Biochemist: The target is a putative zinc-finger domain-containing protein from Actinomycetes, and the binder is a nanobody. How does the starting design sit on it?

Target: MISCSEAVDRLWAYLDASIGGAERQAVEEHLALCLRCCGELEFAVELRRFLAASGREEIPPDVLARLRTALEGLGP

Starting nanobody: QVQLQESGGGLVQAGGSLRLSCAASGRSAIIYRAGWYRQAPGKEREFVATIFIGGRTDYADSVKGRFTISRDNAKNTVYLQMNSLKPEDTAVYYCAAELILEGGYKPNPNGEFDYWGQGTQVTVSS

In silico complex, binder last:
């Protein structure tokens, strides 16, 4: 069984389906038995939900242009 | 294909108790969030309770203190313990869930559940 640290490191990839096979199964087996890692997964999912909801709001074009100009002015 | 199946409904006298179960079938169908909803004849479907994979819960005011939602992550199953039942609790009870599948998880931005069971009848006689 993988450790809590190993499970936590893989949660984002698990949600993206960028791990599979035995690695994915090991994460799922850990989640079945570890409430702490279930809490970490919940945090990751809710963060992703928040980011997705924020990306759906339209920014007025003039505000977006001013933000783009400000960011370019900061440079690399 | 993943399906949710409710069980445990039935007829009970007022003041009695029932325990509903909701199981998700499918090898890679992890319940991230599940909820119970109910619909009485002639009424709109209403929220009863929800539970997240981490254990966080929420309840409708009408059932607080009487109903308890719980889950067994190893069995991928969610339960609703219903105590002190009233005739007003008579309804078809539906299980709903957000699942993590082999294709991963994409958040539903409007908060809708992706999967629903067929419903189980609960009848509370006076």
């Amino acid at each position: 069984m993988i450790s809590c640290s190993e499970a936590v490191d893989r949660l984002w990839a698990y949600l993206d389906a960028s791990i599979g096979g035995a690695e994915r199964q090991a994460v799922e087996e850990h989640l079945a038995l570890c409430l702490r890692c279930c809490g970490e997964l919940e945090f990751a999912v809710e963060l992703r939900r928040f980011l997705a909801a924020s990306g759906r709001e339209e920014i007025p074009p003039d505000v977006l242009a001013r933000l783009r100009t400000a960011l370019e002015g900061l440079g690399p | 294909q993943v399906q949710l199946q409710e069980s445990g409904g039935g007829l009970v006298q007022a003041g009695g108790s029932l325990r509903l179960s909701c199981a998700a079938s499918g090898r890679s169908a992890i319940i991230y969030r599940a909820g119970w909803y109910r619909q009485a004849p002639g009424k709109e479907r209403e929220f009863v309770a929800t539970i997240f994979i981490g254990g966080r819960t929420d309840y409708a005011d009408s059932v607080k203190g009487r109903f308890t939602i719980s889950r067994d992550n190893a069995k991928n199953t969610v339960y609703l313990q219903m105590n002190s039942l009233k005739p007003e609790d008579t309804a078809v009870y539906y299980c709903a869930a957000e699942l993590i599948l082999e294709g991963g998880y994409k958040p539903n931005p409007n908060g809708e559940f992706d999967y629903w069971g067929q419903g189980t009848q609960v009848t509370v006689s006076s």

Structural biologist: Every structure and outcome here is computed, and none has been confirmed by experiment. Numbering is sequential along each chain, with no antibody scheme.

The nanobody lies against a mostly helical surface. Its CDR1 places Y32 against target E42, V45 and E46, while CDR2 gathers around target E42. CDR3 stretches from target Y14 and L15 to R48 and R49, with binder E98 forming a salt bridge to R49.

Biochemist: The first round mutates the binder with Y32F/G103I. What happens?

Structural biologist: Y32 rests against target E42 and V45, hydrogen bonding to E46 and the E42 backbone, while G103 in CDR3 grazes target A17. Predicted affinity is lower. F32 keeps the packing but loses the hydrogen bonds, and I103 still only grazes A17. The missing hydroxyl is a likely cause, though this pair cannot isolate it.

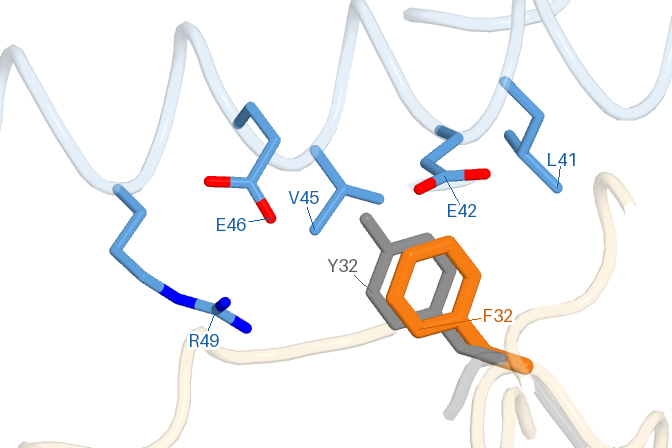
Y32F near target E42, V45 and E46, with the old side chain gray, the new one orange and target residues blue. Dashes in these pictures mark polar contacts in a single prediction; a bond that most other predictions lack is treated as absent in the text.

Biochemist: What about Y32E?

Structural biologist: This replaces the ring lying on target E42 and V45 with a carboxylate. It is a far poorer predicted binder, and no reliable pose emerges. An acid beside target E42 and E46 would probably be repelled, besides giving up the ring's packing.

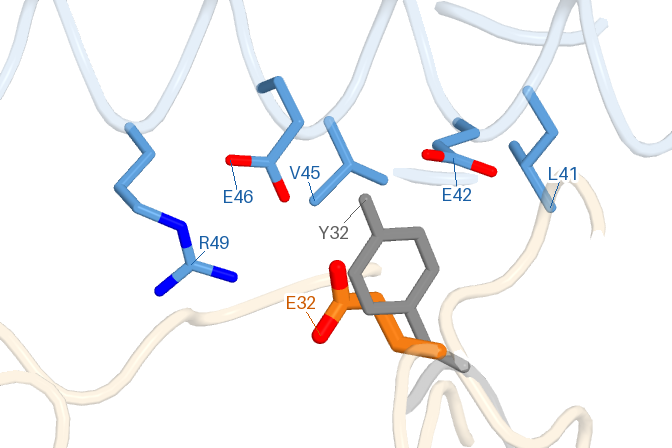
Y32E laid onto the earlier design's pose, near target E42, V45 and E46.

Biochemist: And Y32H?

Structural biologist: Histidine offers a smaller polar ring where tyrosine bonds to target E42 and E46. The modelled interaction gets weaker. H32 touches only target V45, and new CDR3 packing against target L41 and A52 does not compensate. Histidine is probably too short to reach the hydroxyl's partners.

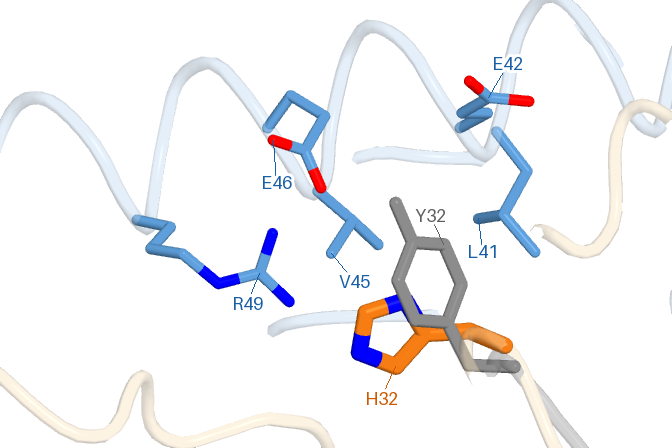
Y32H beside target E42, V45 and E46.

Biochemist: What does I53L do in CDR2?

Structural biologist: I53 sits against target C38 and E42. The mutation is predicted to diminish binding. Leucine keeps C38 but trades E42 for target L41. Both side chains are hydrophobic and equal in size, so the position of the branch seems to matter.

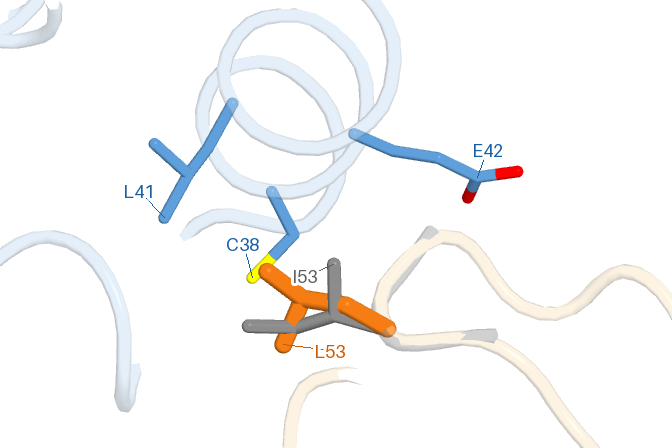
I53L beside target C38, L41 and E42.

Biochemist: How does its neighbour respond to F52V?

Structural biologist: F52 leans on target E42. Valine is predicted to be tolerated, with no clear gain, so the starting design remains the baseline. V52 still touches E42, although binder I53 no longer does. An aromatic ring appears dispensable here.

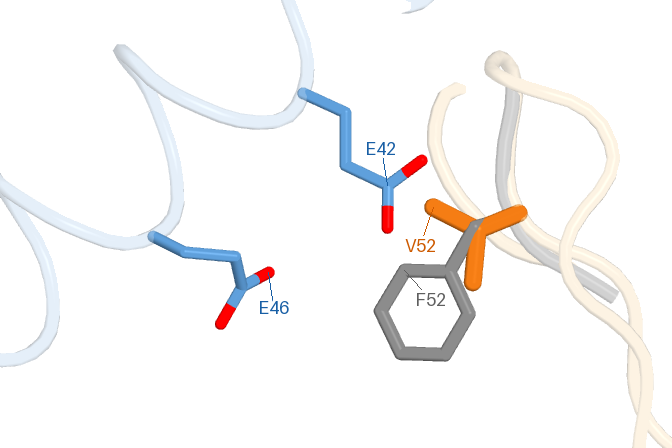
F52V near target E42 and E46.

Biochemist: What comes of K106G in CDR3?

Structural biologist: K106 has no consistent contact with the target. Predicted affinity is much lower, and the variant cannot be placed with confidence. Contacts don't explain this. Glycine might loosen the loop that positions binder Y105 and P107, but that is conjecture.

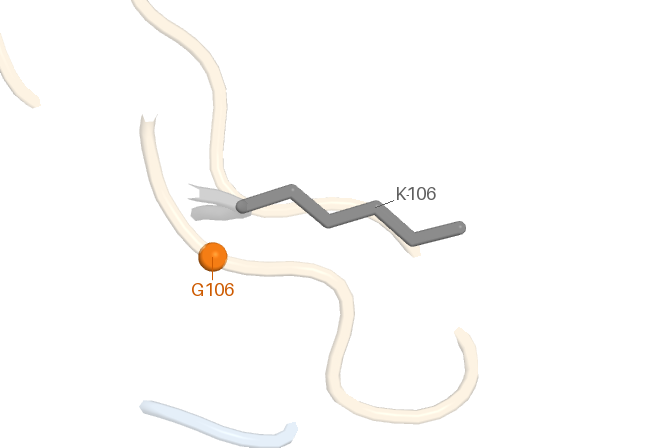
K106G, with no target residue close enough to be drawn.

Biochemist: And G103E, in the same loop?

Structural biologist: G103 only brushes target A17. This is predicted to boost binding and becomes the baseline. E103 likewise just brushes A17, while binder P109 gains contact with target A52. Replacing glycine may settle the loop, but the local contacts offer no clear explanation.

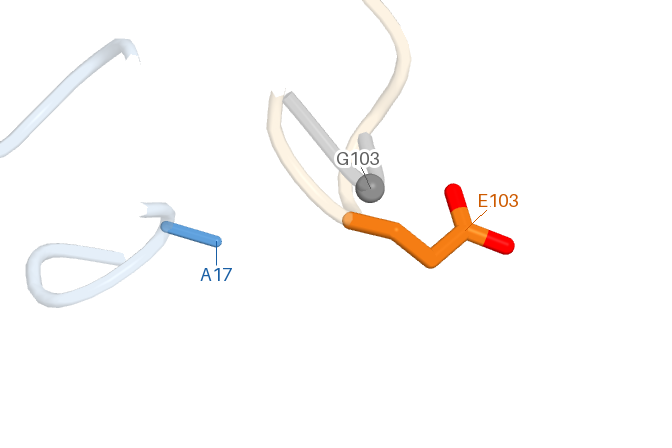
G103E near target A17.

Biochemist: With E103 carried forward, how does P107Y fare?

Structural biologist: In this baseline, P107 lies across target V45, R48 and R49. Predicted affinity is about the same, so proline stays. Y107 touches target R49 and A52. Binder Y105 gains packing against target L15 as I100 loses it, Y32 loses its bond to the target E42 backbone, and P109 leaves A52. Gains and losses may roughly cancel.

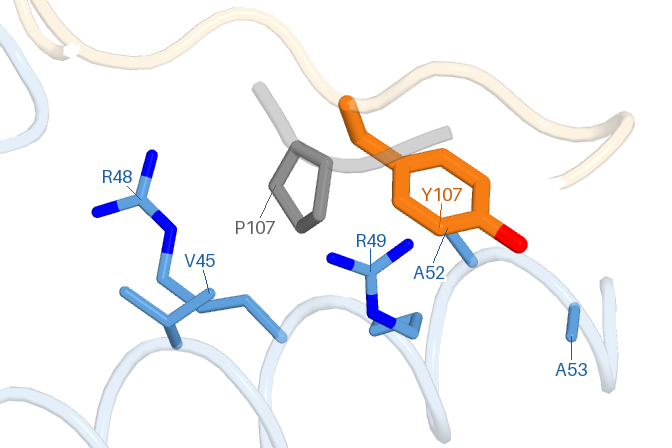
P107Y beside target V45, R48, R49 and A52.

Biochemist: What about F52R/G54V?

Structural biologist: Both positions meet target E42, F52 through packing and G54 through a backbone hydrogen bond. The modelled interaction is essentially unchanged, and neither mutation is kept. R52 forms a salt bridge to E42, but binder R56 loses its own. V54 packs against target C38 and E42 without the backbone bond. It looks like an exchange of comparable contacts.

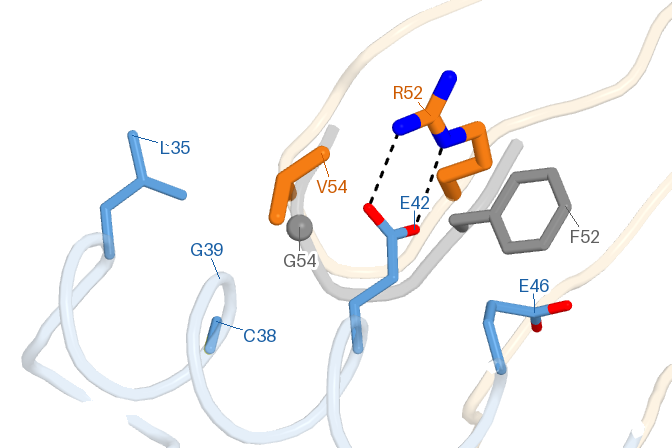
F52R/G54V near target C38, E42 and E46.

Biochemist: What does Y105H do?

Structural biologist: Y105 touches target V45 and bonds backbone to backbone with target L15. Predicted affinity is higher, and H105 joins the baseline. It keeps those contacts, and its backbone bonds to target R48, as Y105 did in the starting design. The smaller ring may let the loop seat more comfortably.

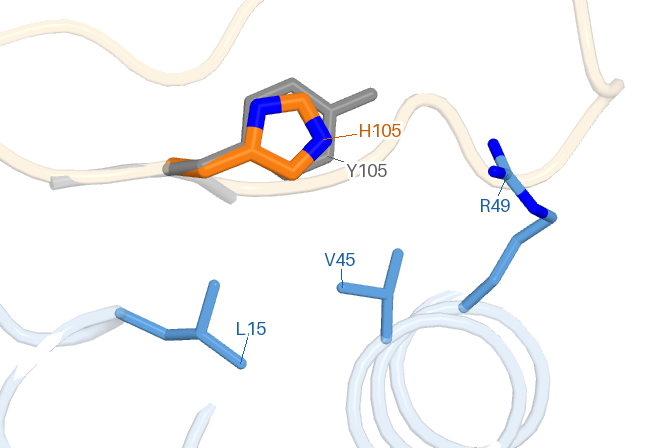
Y105H beside target L15, V45 and R49.

Biochemist: On that baseline, what does Y32F do alone?

Structural biologist: Y32 still hydrogen bonds to target E46 and the E42 backbone. Phenylalanine makes a poorer predicted binder. It packs against target L41, E42 and V45, but those bonds are gone. Since only the hydroxyl is removed, this round points directly to its value.

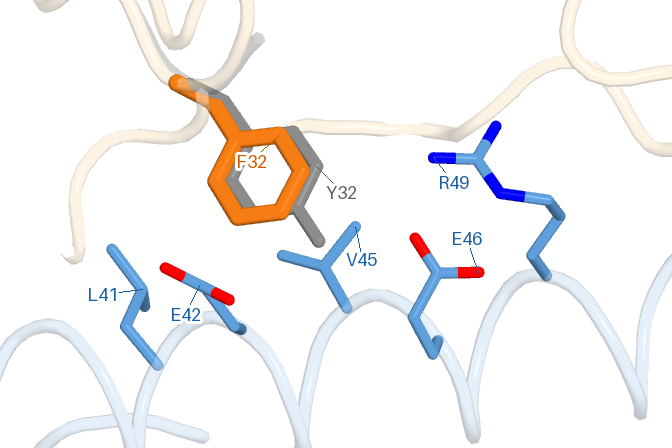
Y32F beside target L41, E42, V45 and E46.

Biochemist: How about S28H/G55F?

Structural biologist: S28 in CDR1 has no stable target partner, and G55 in CDR2 skims target E42. The pair is predicted to be advantageous, and both enter the baseline. Binder H28 packs against and hydrogen bonds to target E28, while F55 meets the hydrophobic target L35. The larger side chains plausibly widen the interface, though their contributions cannot be separated.

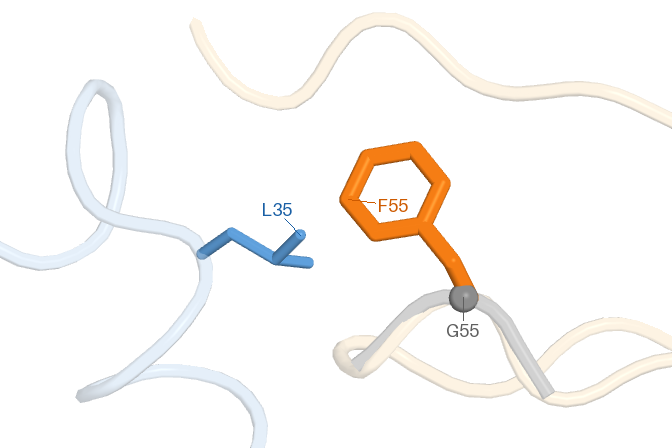
G55F beside target L35.

Biochemist: What follows from G54W/P107Q?

Structural biologist: The G54 backbone bonds to target E42, and P107 covers target V45, R48 and R49. The combination is predicted to be severely damaging, leaving no trustworthy pose. Tryptophan may crowd the CDR2 turn, or losing proline may relax CDR3. Each position has accepted another substitution, so neither can be singled out.

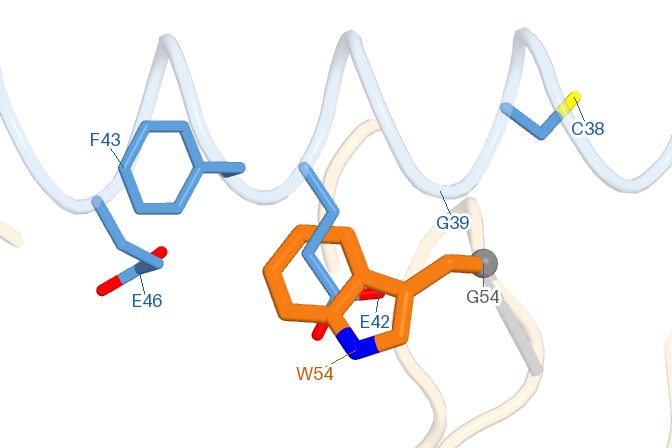
G54W laid onto the earlier design's pose, near target C38, G39, E42 and F43.

Biochemist: And F52K?

Structural biologist: This puts a positive charge where F52 rests on target E42. The modelled interaction gets much weaker. K52 hardly reaches E42 and forms no salt bridge. Binder H28 and I30 both leave target E28, with I30 moving to target Y14 and R24, suggesting a shifted pose. Valine and arginine, the latter alongside G54V, kept the E42 packing, so its loss may matter more than charge.

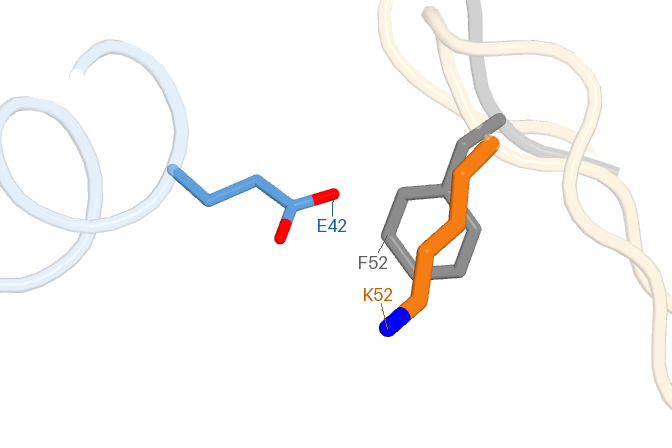
F52K near target E42, with the old binder laid onto the new pose.

Biochemist: What happens with Y32F/P109E?

Structural biologist: Y32 has its bonds to target E42 and E46, and P109 now rests on target A52 and A53. Predicted affinity is lower. F32 again packs without hydrogen bonding, E109 finds no lasting partner, and binder H105 and P107 come away from target V45. Y32F alone is already unfavorable, so the effect of P109E is uncertain.

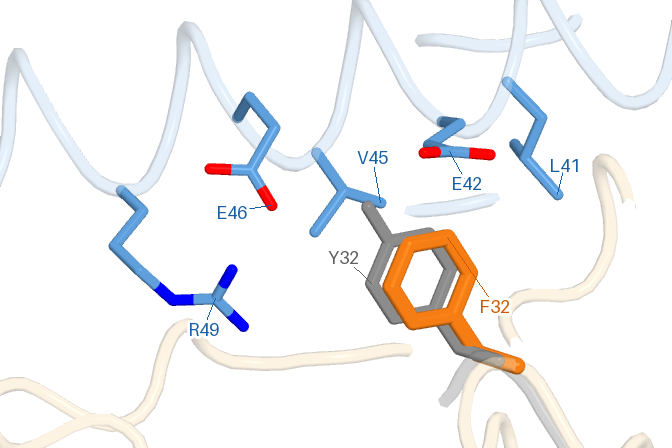
Y32F near target L41, E42, V45 and E46.

Biochemist: What about Y32G?

Structural biologist: That removes the whole side chain facing target E42, V45 and E46. It is predicted to diminish binding greatly. G32 makes no sustained contact, and binder E98 ends up near the like-charged target E46. H105 gains contacts with target L15 and R48, apparently too little to replace both ring and hydroxyl.

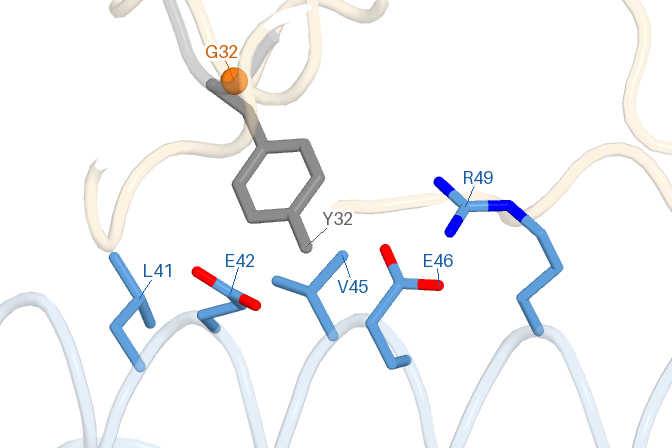
Y32G near target E42, V45 and E46.

Biochemist: And Y32V/F52N?

Structural biologist: Both original rings lie against target E42, with Y32 also engaging V45 and E46. The result is a far poorer predicted binder. V32 retains only V45. N52 packs against and hydrogen bonds to E42, but binder G54 loses its bond there. Losing tyrosine is the likeliest cause given the other rounds, although F52N may contribute.

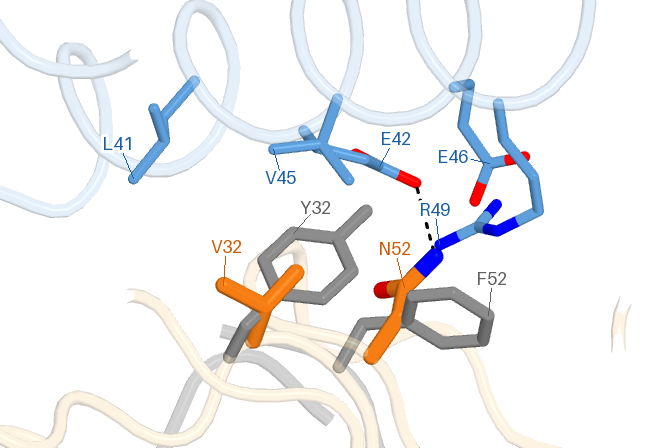
Y32V/F52N beside target E42, V45 and E46.

Biochemist: Which design comes out best overall?

Structural biologist: The one carrying S28H/G55F/G103E/Y105H. It is a far better predicted binder than the start, and its interface is modelled with confidence.

Final nanobody: QVQLQESGGGLVQAGGSLRLSCAASGRHAIIYRAGWYRQAPGKEREFVATIFIGFRTDYADSVKGRFTISRDNAKNTVYLQMNSLKPEDTAVYYCAAELILEEGHKPNPNGEFDYWGQGTQVTVSS

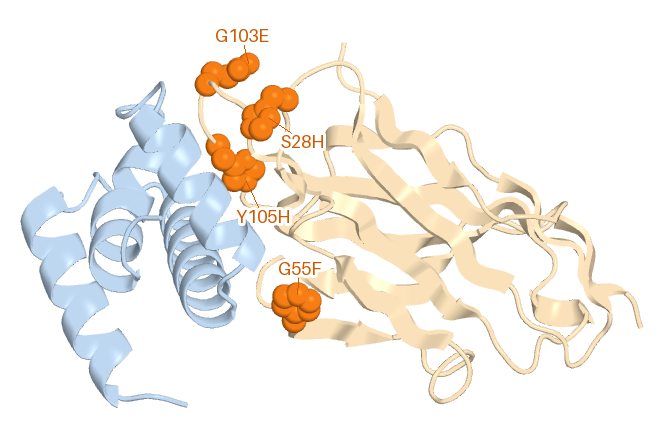
The whole final complex, with the target pale blue, the binder pale orange and side chains that differ from the start as orange spheres.

Biochemist: So what does this target want from a binder?

Structural biologist: The predictions favor tyrosine at binder position 32, with its ring against target E42 and V45 and its hydroxyl available to E46 and the E42 backbone. In CDR2 they favor isoleucine over leucine at 53, and a side chain at 52 that packs against target E42, as phenylalanine or valine does. Binder G54 and R56 supply polar contacts to that same glutamate. At the edges, H28 and F55 are favored as a pair, offering a polar ring to target E28 and a hydrophobic one to target L35.

In CDR3 they favor glutamate at 103 and histidine at 105, in a loop that presents I100 to target Y14 and L15, E98 to target R49, and prolines to the helix from V45 to A53.

They argue against replacing binder Y32, especially with something small or acidic, against lysine at 52, and against G54W/P107Q together. They also disfavor glycine at 106, a reminder that a residue can matter to predicted binding without steadily touching the target.